# Recognizing a strand of phosphopantetheine adenylyltransferase

A phenylalanine on a β-strand marks this site on phosphopantetheine adenylyltransferase, an enzyme of coenzyme A biosynthesis. A 94-residue minibinder gathers three side chains around its ring.

Target sequence: MLLFPIMRALFPGSFDPVTQGHKDILRRAALLFDEVVVCVMFNSNKTGRSPVTERLDRLCAAATDLSNVTVDSHTGGLLVDYCRRVGIDVVIRGVRGVADLDYEMPMARMNHELAGVETFFIAADPALAHISSTLVTTMSQQDPVPK

Starting binder: DDDDDEKARKLAKEFIKKAFEISRTSKSISEFFKKSEELVDEFNKKAEEEGVDNFKVYAQFYDDDDDDDDTATIILIIIIGGEPYYLYVVYRPR

In silico complex, binder last:
Amino acid sequence: MLLFPIMRALFPGSFDPVTQGHKDILRRAALLFDEVVVCVMFNSNKTGRSPVTERLDRLCAAATDLSNVTVDSHTGGLLVDYCRRVGIDVVIRGVRGVADLDYEMPMARMNHELAGVETFFIAADPALAHISSTLVTTMSQQDPVPK
Amino acid sequence: DDDDDEKARKLAKEFIKKAFEISRTSKSISEFFKKSEELVDEFNKKAEEEGVDNFKVYAQFYDDDDDDDDTATIILIIIIGGEPYYLYVVYRPR
Repeated sequence: MLLFPIMRALFPGSFDPVTQGHKDILRRAALLFDEVVVCVMFNSNKTGRSPVTERLDRLCAAATDLSNVTVDSHTGGLLVDYCRRVGIDVVIRGVRGVADLDYEMPMARMNHELAGVETFFIAADPALAHISSTLVTTMSQQDPVPK
Repeated sequence: DDDDDEKARKLAKEFIKKAFEISRTSKSISEFFKKSEELVDEFNKKAEEEGVDNFKVYAQFYDDDDDDDDTATIILIIIIGGEPYYLYVVYRPR
């Protein structure tokens, strides 16, 4: 009654290879959600640069000091099927700026329709702080509710 | 600095949870927009009152004309320490 439910977020990706950008996003997500699952999404029919086991090991190492992070993998199937099975509330996506949101919005809408999940975008590039200021100005000029 | 960052993250975590609660409990698009706007104002005021200078939230509301009726989308922009985060919330009446 007085407490909000546990928010479980998913950070999906191929992680091939795991980069410092991935680790930064994971760390920042872990600070904002009760639980974070970082999940290697792979297709056994595709050739990857590194074995999934190596990707998982690198993610586990990156999460050693993050007590609320779980590392998993998912082969084949749809992201939304994983979300429903595991009970994911939010999908985390890294973006570089407002232009990336246009590409991501249709998928975010689809994921909500199919699995009831929302999408949380984390800006991966510090230079996006200036783009974020531009986004705020642009959104103030777009057709919001009239002030 | 580190205390301000921790306070900003705490505000953001609360904001995110309340935004999702509004999405799940609102009975209409109008109520969803109104409560979301009130939440933005509430948290910006909280940050100001607590002297948390590195936290700010903004909203952009969409009434997408290409979706089937009664779907609304909002992008909640959460600024923490100059870093933007974007919460994309879809509302569909039940």

All structures and binding effects described here are computed by structure prediction, not measured in a laboratory.

The ring is target F120, met by I16 from the binder's first helix and by Y85 and L87 from its third strand. That strand also pairs with the target backbone at T119 and F121. Each mutant is made from, and compared with, the best binder so far, called the working design.

## Mutant 1: Y86W and Y88K

Y86W and Y88K are under evaluation, and the result is a looser predicted binder than the starting design. Both tyrosines lie in the third strand, form backbone hydrogen bonds to the target and touch its F121. Binder Y88 also covers target M105 and A108. The mutant cannot be placed reliably, so the cause is uncertain, although a charged lysine seems a poor match for this nonpolar patch.

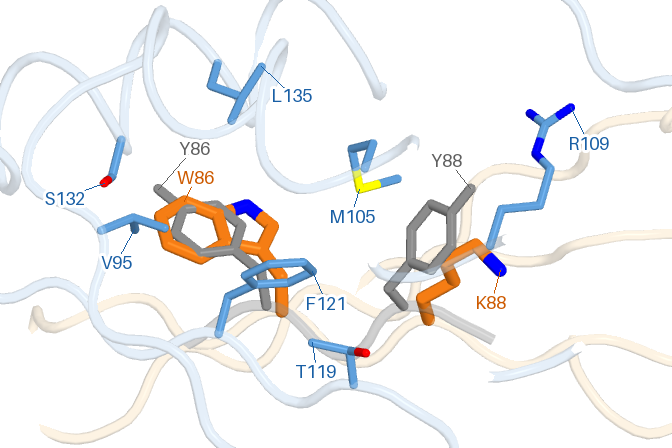
Y86W and Y88K near target M105, T119 and F121, with old side chains gray, new ones orange and target residues blue. Each close-up shows one of several predicted models, with close polar atoms joined by dashes; the discussion ignores those that don't recur across predictions.

## Mutant 2: K18M and Y85L

For K18M with Y85L, the model reports impaired binding. In the working design, K18 on the first helix touches target F4, while Y85 hydrogen-bonds to target R28 and rests against L32, F120 and I122. Leucine lacks both the hydroxyl and the broad ring, a plausible cost, but no dependable pose emerges and either mutation could be responsible.

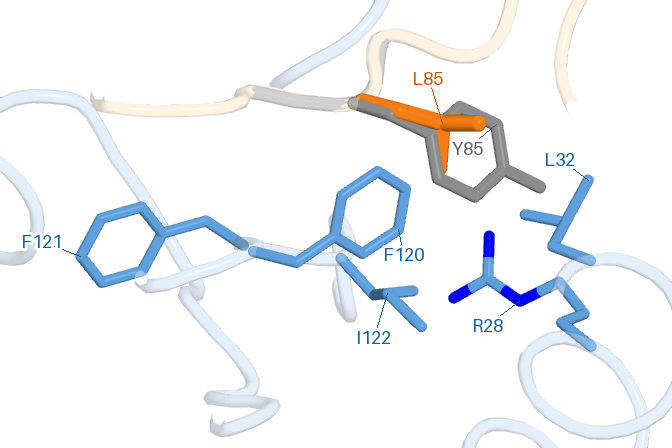
Y85L among target R28, L32, F120 and I122.

## Mutant 3: E37W and D67E

Assessed with E37W and D67E, the binder is predicted to underperform the working design. Neither E37 in its second helix nor D67 in a loop has a lasting target contact, and the mutant's placement is uncertain. The contacts do not explain this loss.

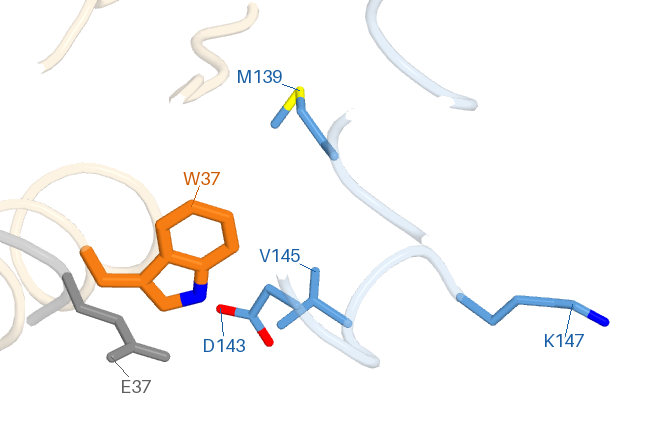
E37W with target M139, D143, V145 and K147.

## Mutant 4: I16E, Y86E and L87G

With I16E, Y86E and L87G, the modelled complex seems far more loosely bound. The original side chains cover three target phenylalanines, F33, F120 and F121. No convincing pose remains. Burying carboxylates against these rings is probably costly, and glycine both removes a packing group and tends to weaken a strand.

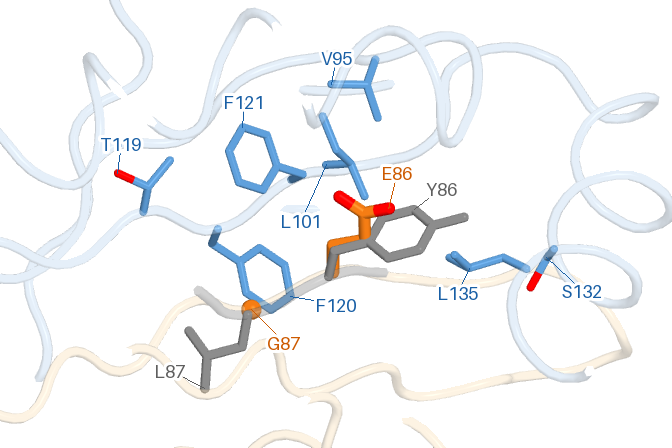
Y86E and L87G laid onto the earlier pose, beside target T119, F120 and F121.

## Mutant 5: T71I and Y86F

If T71I and Y86F are tested together, they are expected to come out ahead of the working design. On the binder's second strand, I71 reaches target R109, where threonine has no regular partner. Binder F86 keeps the backbone bond and packing with target F121 and adds target L135. Either gain in nonpolar contact could help, and both mutations are carried forward.

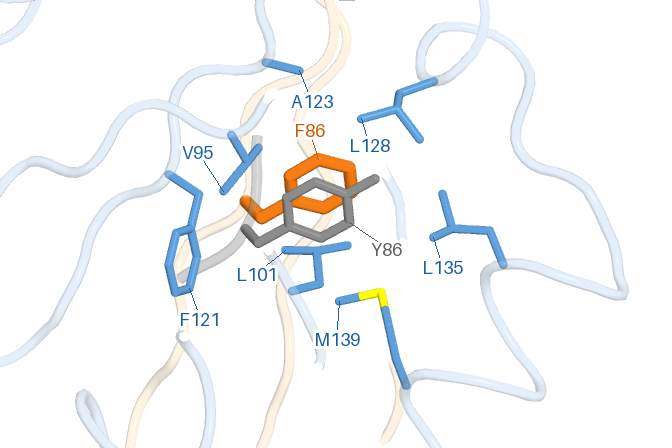
Y86F near target L101, F121 and L135.

## Mutant 6: D5L and Y91H

The pair evaluated is D5L and Y91H, and it yields a tighter predicted binder than the working design. Neither position, in the first helix and third strand respectively, steadily touches the target before or after. Binder Y62 gains a contact with target M105, so the benefit may be indirect. Both mutations are kept.

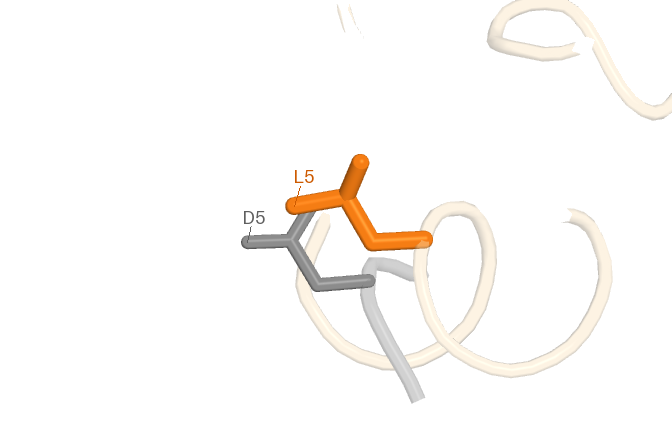
D5L, with no target residue near enough to draw.

## Mutant 7: R9Y, F20V and P93K

The model's result for R9Y, F20V and P93K is improved binding. On the first helix, Y9 takes over the arginine's contacts with target L31 and L32, leucines that may prefer an aromatic neighbour. Binder V20 retains target M7 and E118 but gives up target V90, while loop position 93 stays uninvolved.

The gain comes despite losing the salt bridge from binder E83 to target R28 and the contact of binder K17 with target F4. All three mutations enter the working design, their separate contributions unknown.

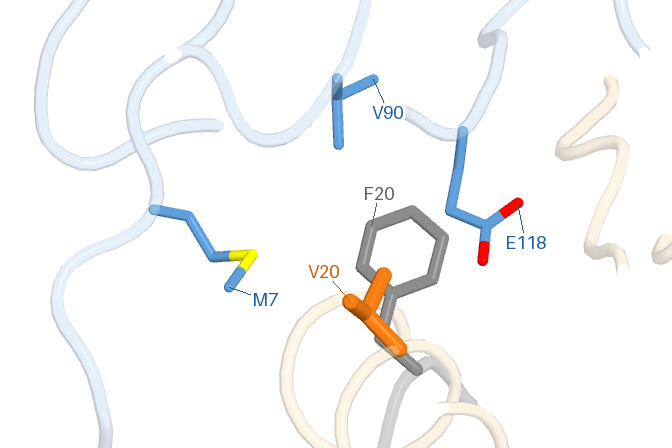
F20V facing target M7, V90 and E118.

## Mutant 8: I16L, L87V and V89N

Assessed with I16L, L87V and V89N, the binder falls far short of the working design in prediction. Binder L16 and V87 keep their predecessors' partners, including target F120, and third-strand N89 meets target E118 more fully than valine does. Elsewhere, binder K13, V20 and F86 lose target F33, E118 and L101, respectively. Altered side-chain shapes around target F120 may disturb the wider fit, and asparagine favors a strand less than valine.

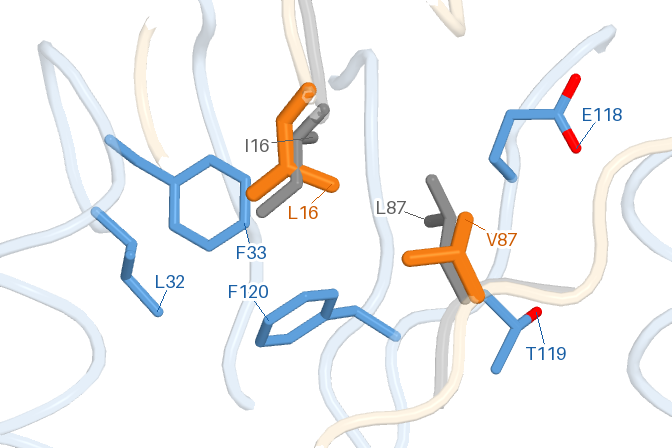
I16L and L87V around target L32, F33 and F120.

## Mutant 9: V20L and L87Q

With V20L and L87Q, the computed complex seems much more loosely bound. Binder L20 still touches target M7 and E118, and Q87 still touches target F120, but the binder shifts. Its I16, I77 and I78 find new contacts, while its K13 leaves target F33. A polar amide against the central ring is a likely liability, though the larger residue at position 20 may contribute.

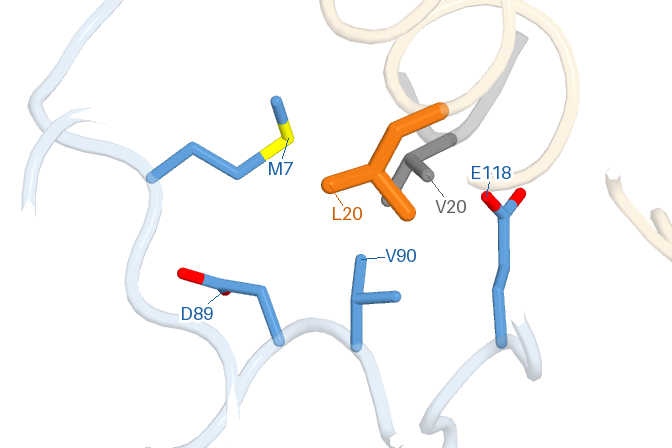
V20L beside target M7, D89, V90 and E118.

## Mutant 10: Y85M, Y88W and V89K

If tested, Y85M, Y88W and V89K should, by prediction, come out behind the working design. Binder W88 adds target R109 and F121, and K89 forms a salt bridge with target E118. However, M85 lacks the tyrosine's contacts with target R28 and L32, and binder I71 and V20 lose target R109 and E118. The new side chains may simply be taking partners from their neighbours.

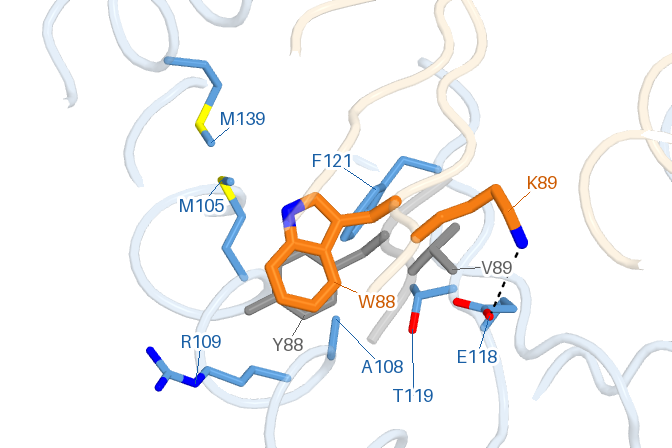
Y88W and V89K with target M105, R109, E118 and F121.

## Mutant 11: Q60S and F86Y

Here Q60S and F86Y are evaluated, and the mutant is predicted to bind about as tightly as the working design. Serine on the first strand drops a glancing contact with target M139. The restored Y86 loses target L101 but keeps its packing and backbone bond with target F121. Either ring appears acceptable, hinting that T71I matters in mutant 5. Neither mutation is adopted.

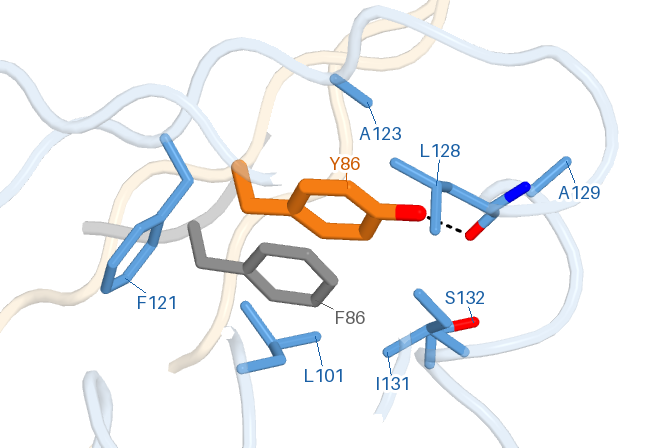
F86Y near target L101, F121 and A123.

## Mutant 12: Q60N, D65E and I71M

For Q60N, D65E and I71M, the model shows essentially unaltered binding. Binder N60 hydrogen-bonds to the backbone of target M139, and M71 touches target E113 as well as R109. In the binder loop, E65 loses the salt bridge that aspartate makes with target R109. Gains and losses may cancel, and the working design stands.

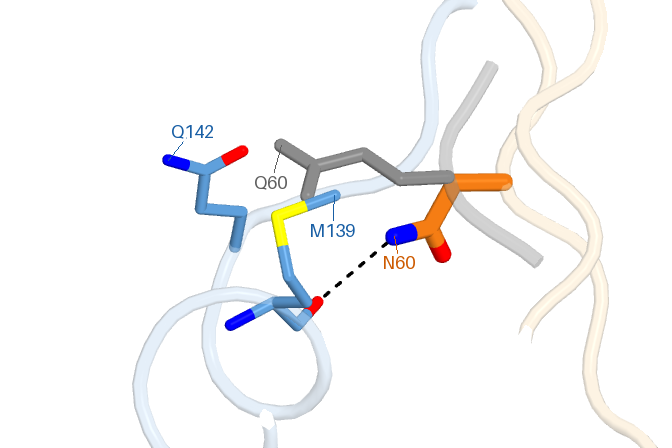
Q60N beside target M139 and Q142.

## Mutant 13: I71T, Y85H and Y88F

Assessed with I71T, Y85H and Y88F, the modelled binder underperforms the working design. Its T71 only grazes target R109, and the pose changes. Binder H85 trades the tyrosine's packing for a backbone bond to target A123, while F88 leaves target M105, A108 and T119 for E118 and F120. Binder F86 loses its backbone bond to target F121. The two tyrosines may therefore help keep the strands aligned.

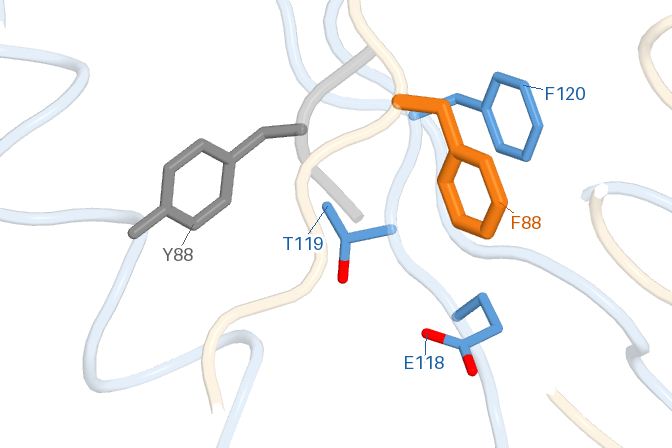
Y88F near target E118, T119 and F120, with the old binder laid onto the new pose.

## Mutant 14: V20K and R24A

With V20K and R24A, the predicted complex seems more loosely bound. On the first helix, alanine removes the salt bridge from binder R24 to target D89. Binder K20 reaches that aspartate and hydrogen-bonds to the backbone of target G116, but the pose shifts. These contacts apparently do not replace the ion pair.

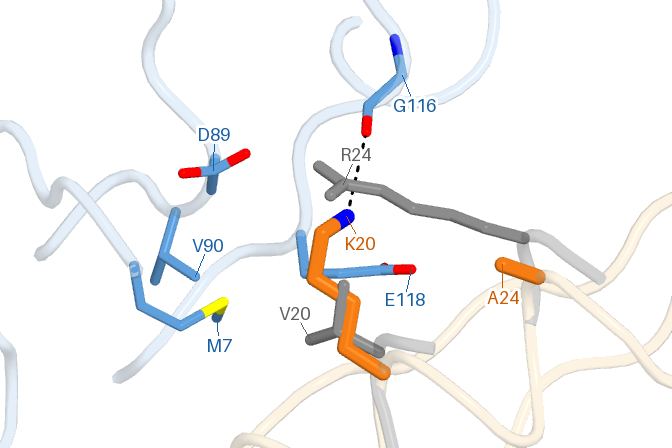
V20K and R24A near target M7, D89, G116 and E118.

## Mutant 15: L87Y and V90W

If L87Y and V90W are tested, they are expected to finish far behind the working design. The binder moves, and its Y87 leaves target F120 for L101, F121 and M139, bonding to the F121 backbone. Binder W90 loses valine's backbone bonds to target H112 and E118, and the salt bridge from binder R92 to target E113 breaks. The larger rings probably cannot fit the original strand pairing.

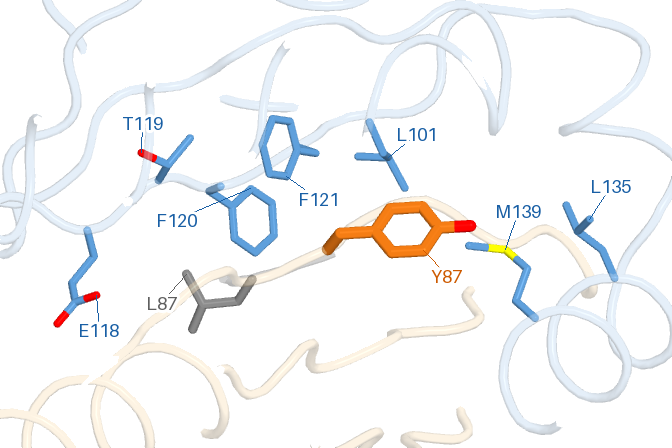
L87Y with target L101, F120, F121 and M139.

## What the target wants

The best design is mutant 7, predicted to bind far better than the start and modelled with a confident interface. It carries D5L, R9Y, F20V, T71I, Y86F, Y91H and P93K.

Final sequence: DDDDLEKAYKLAKEFIKKAVEISRTSKSISEFFKKSEELVDEFNKKAEEEGVDNFKVYAQFYDDDDDDDDIATIILIIIIGGEPYFLYVVHRKR

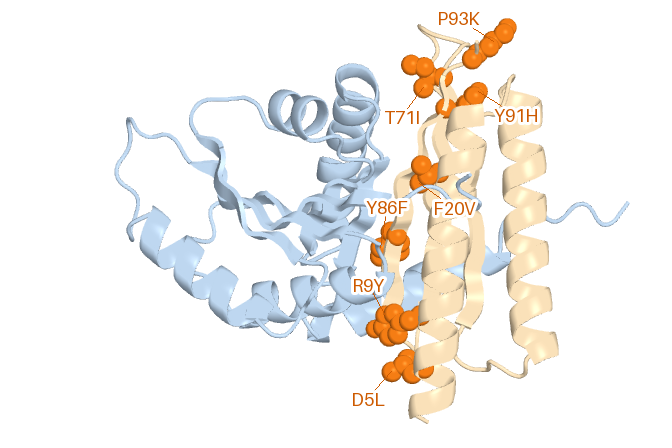
The final complex, with the target pale blue, the binder pale orange and side chains changed from the start as orange spheres.

The predictions favor a binder strand whose positions 86, 88 and 90 make backbone bonds to target F121, T119, H112 and E118. Along it, they favor tyrosines at 85 and 88, phenylalanine or tyrosine at 86, a compact valine at 90, and leucine at 87 joining I16 against target F120. Every large predicted loss includes a replacement of L87, although always alongside other mutations.

Around this core, the favored binder sets Y9 against target L31 and L32, V20 against target M7, and isoleucine or methionine at 71 against target R109. Its K13, K17, R24 and R92 supply positive charges for target D34, D89 and E113.

The predictions argue against charged or polar replacements facing the target phenylalanines, extra bulk along the paired strand, and new contacts gained at the expense of the existing fit.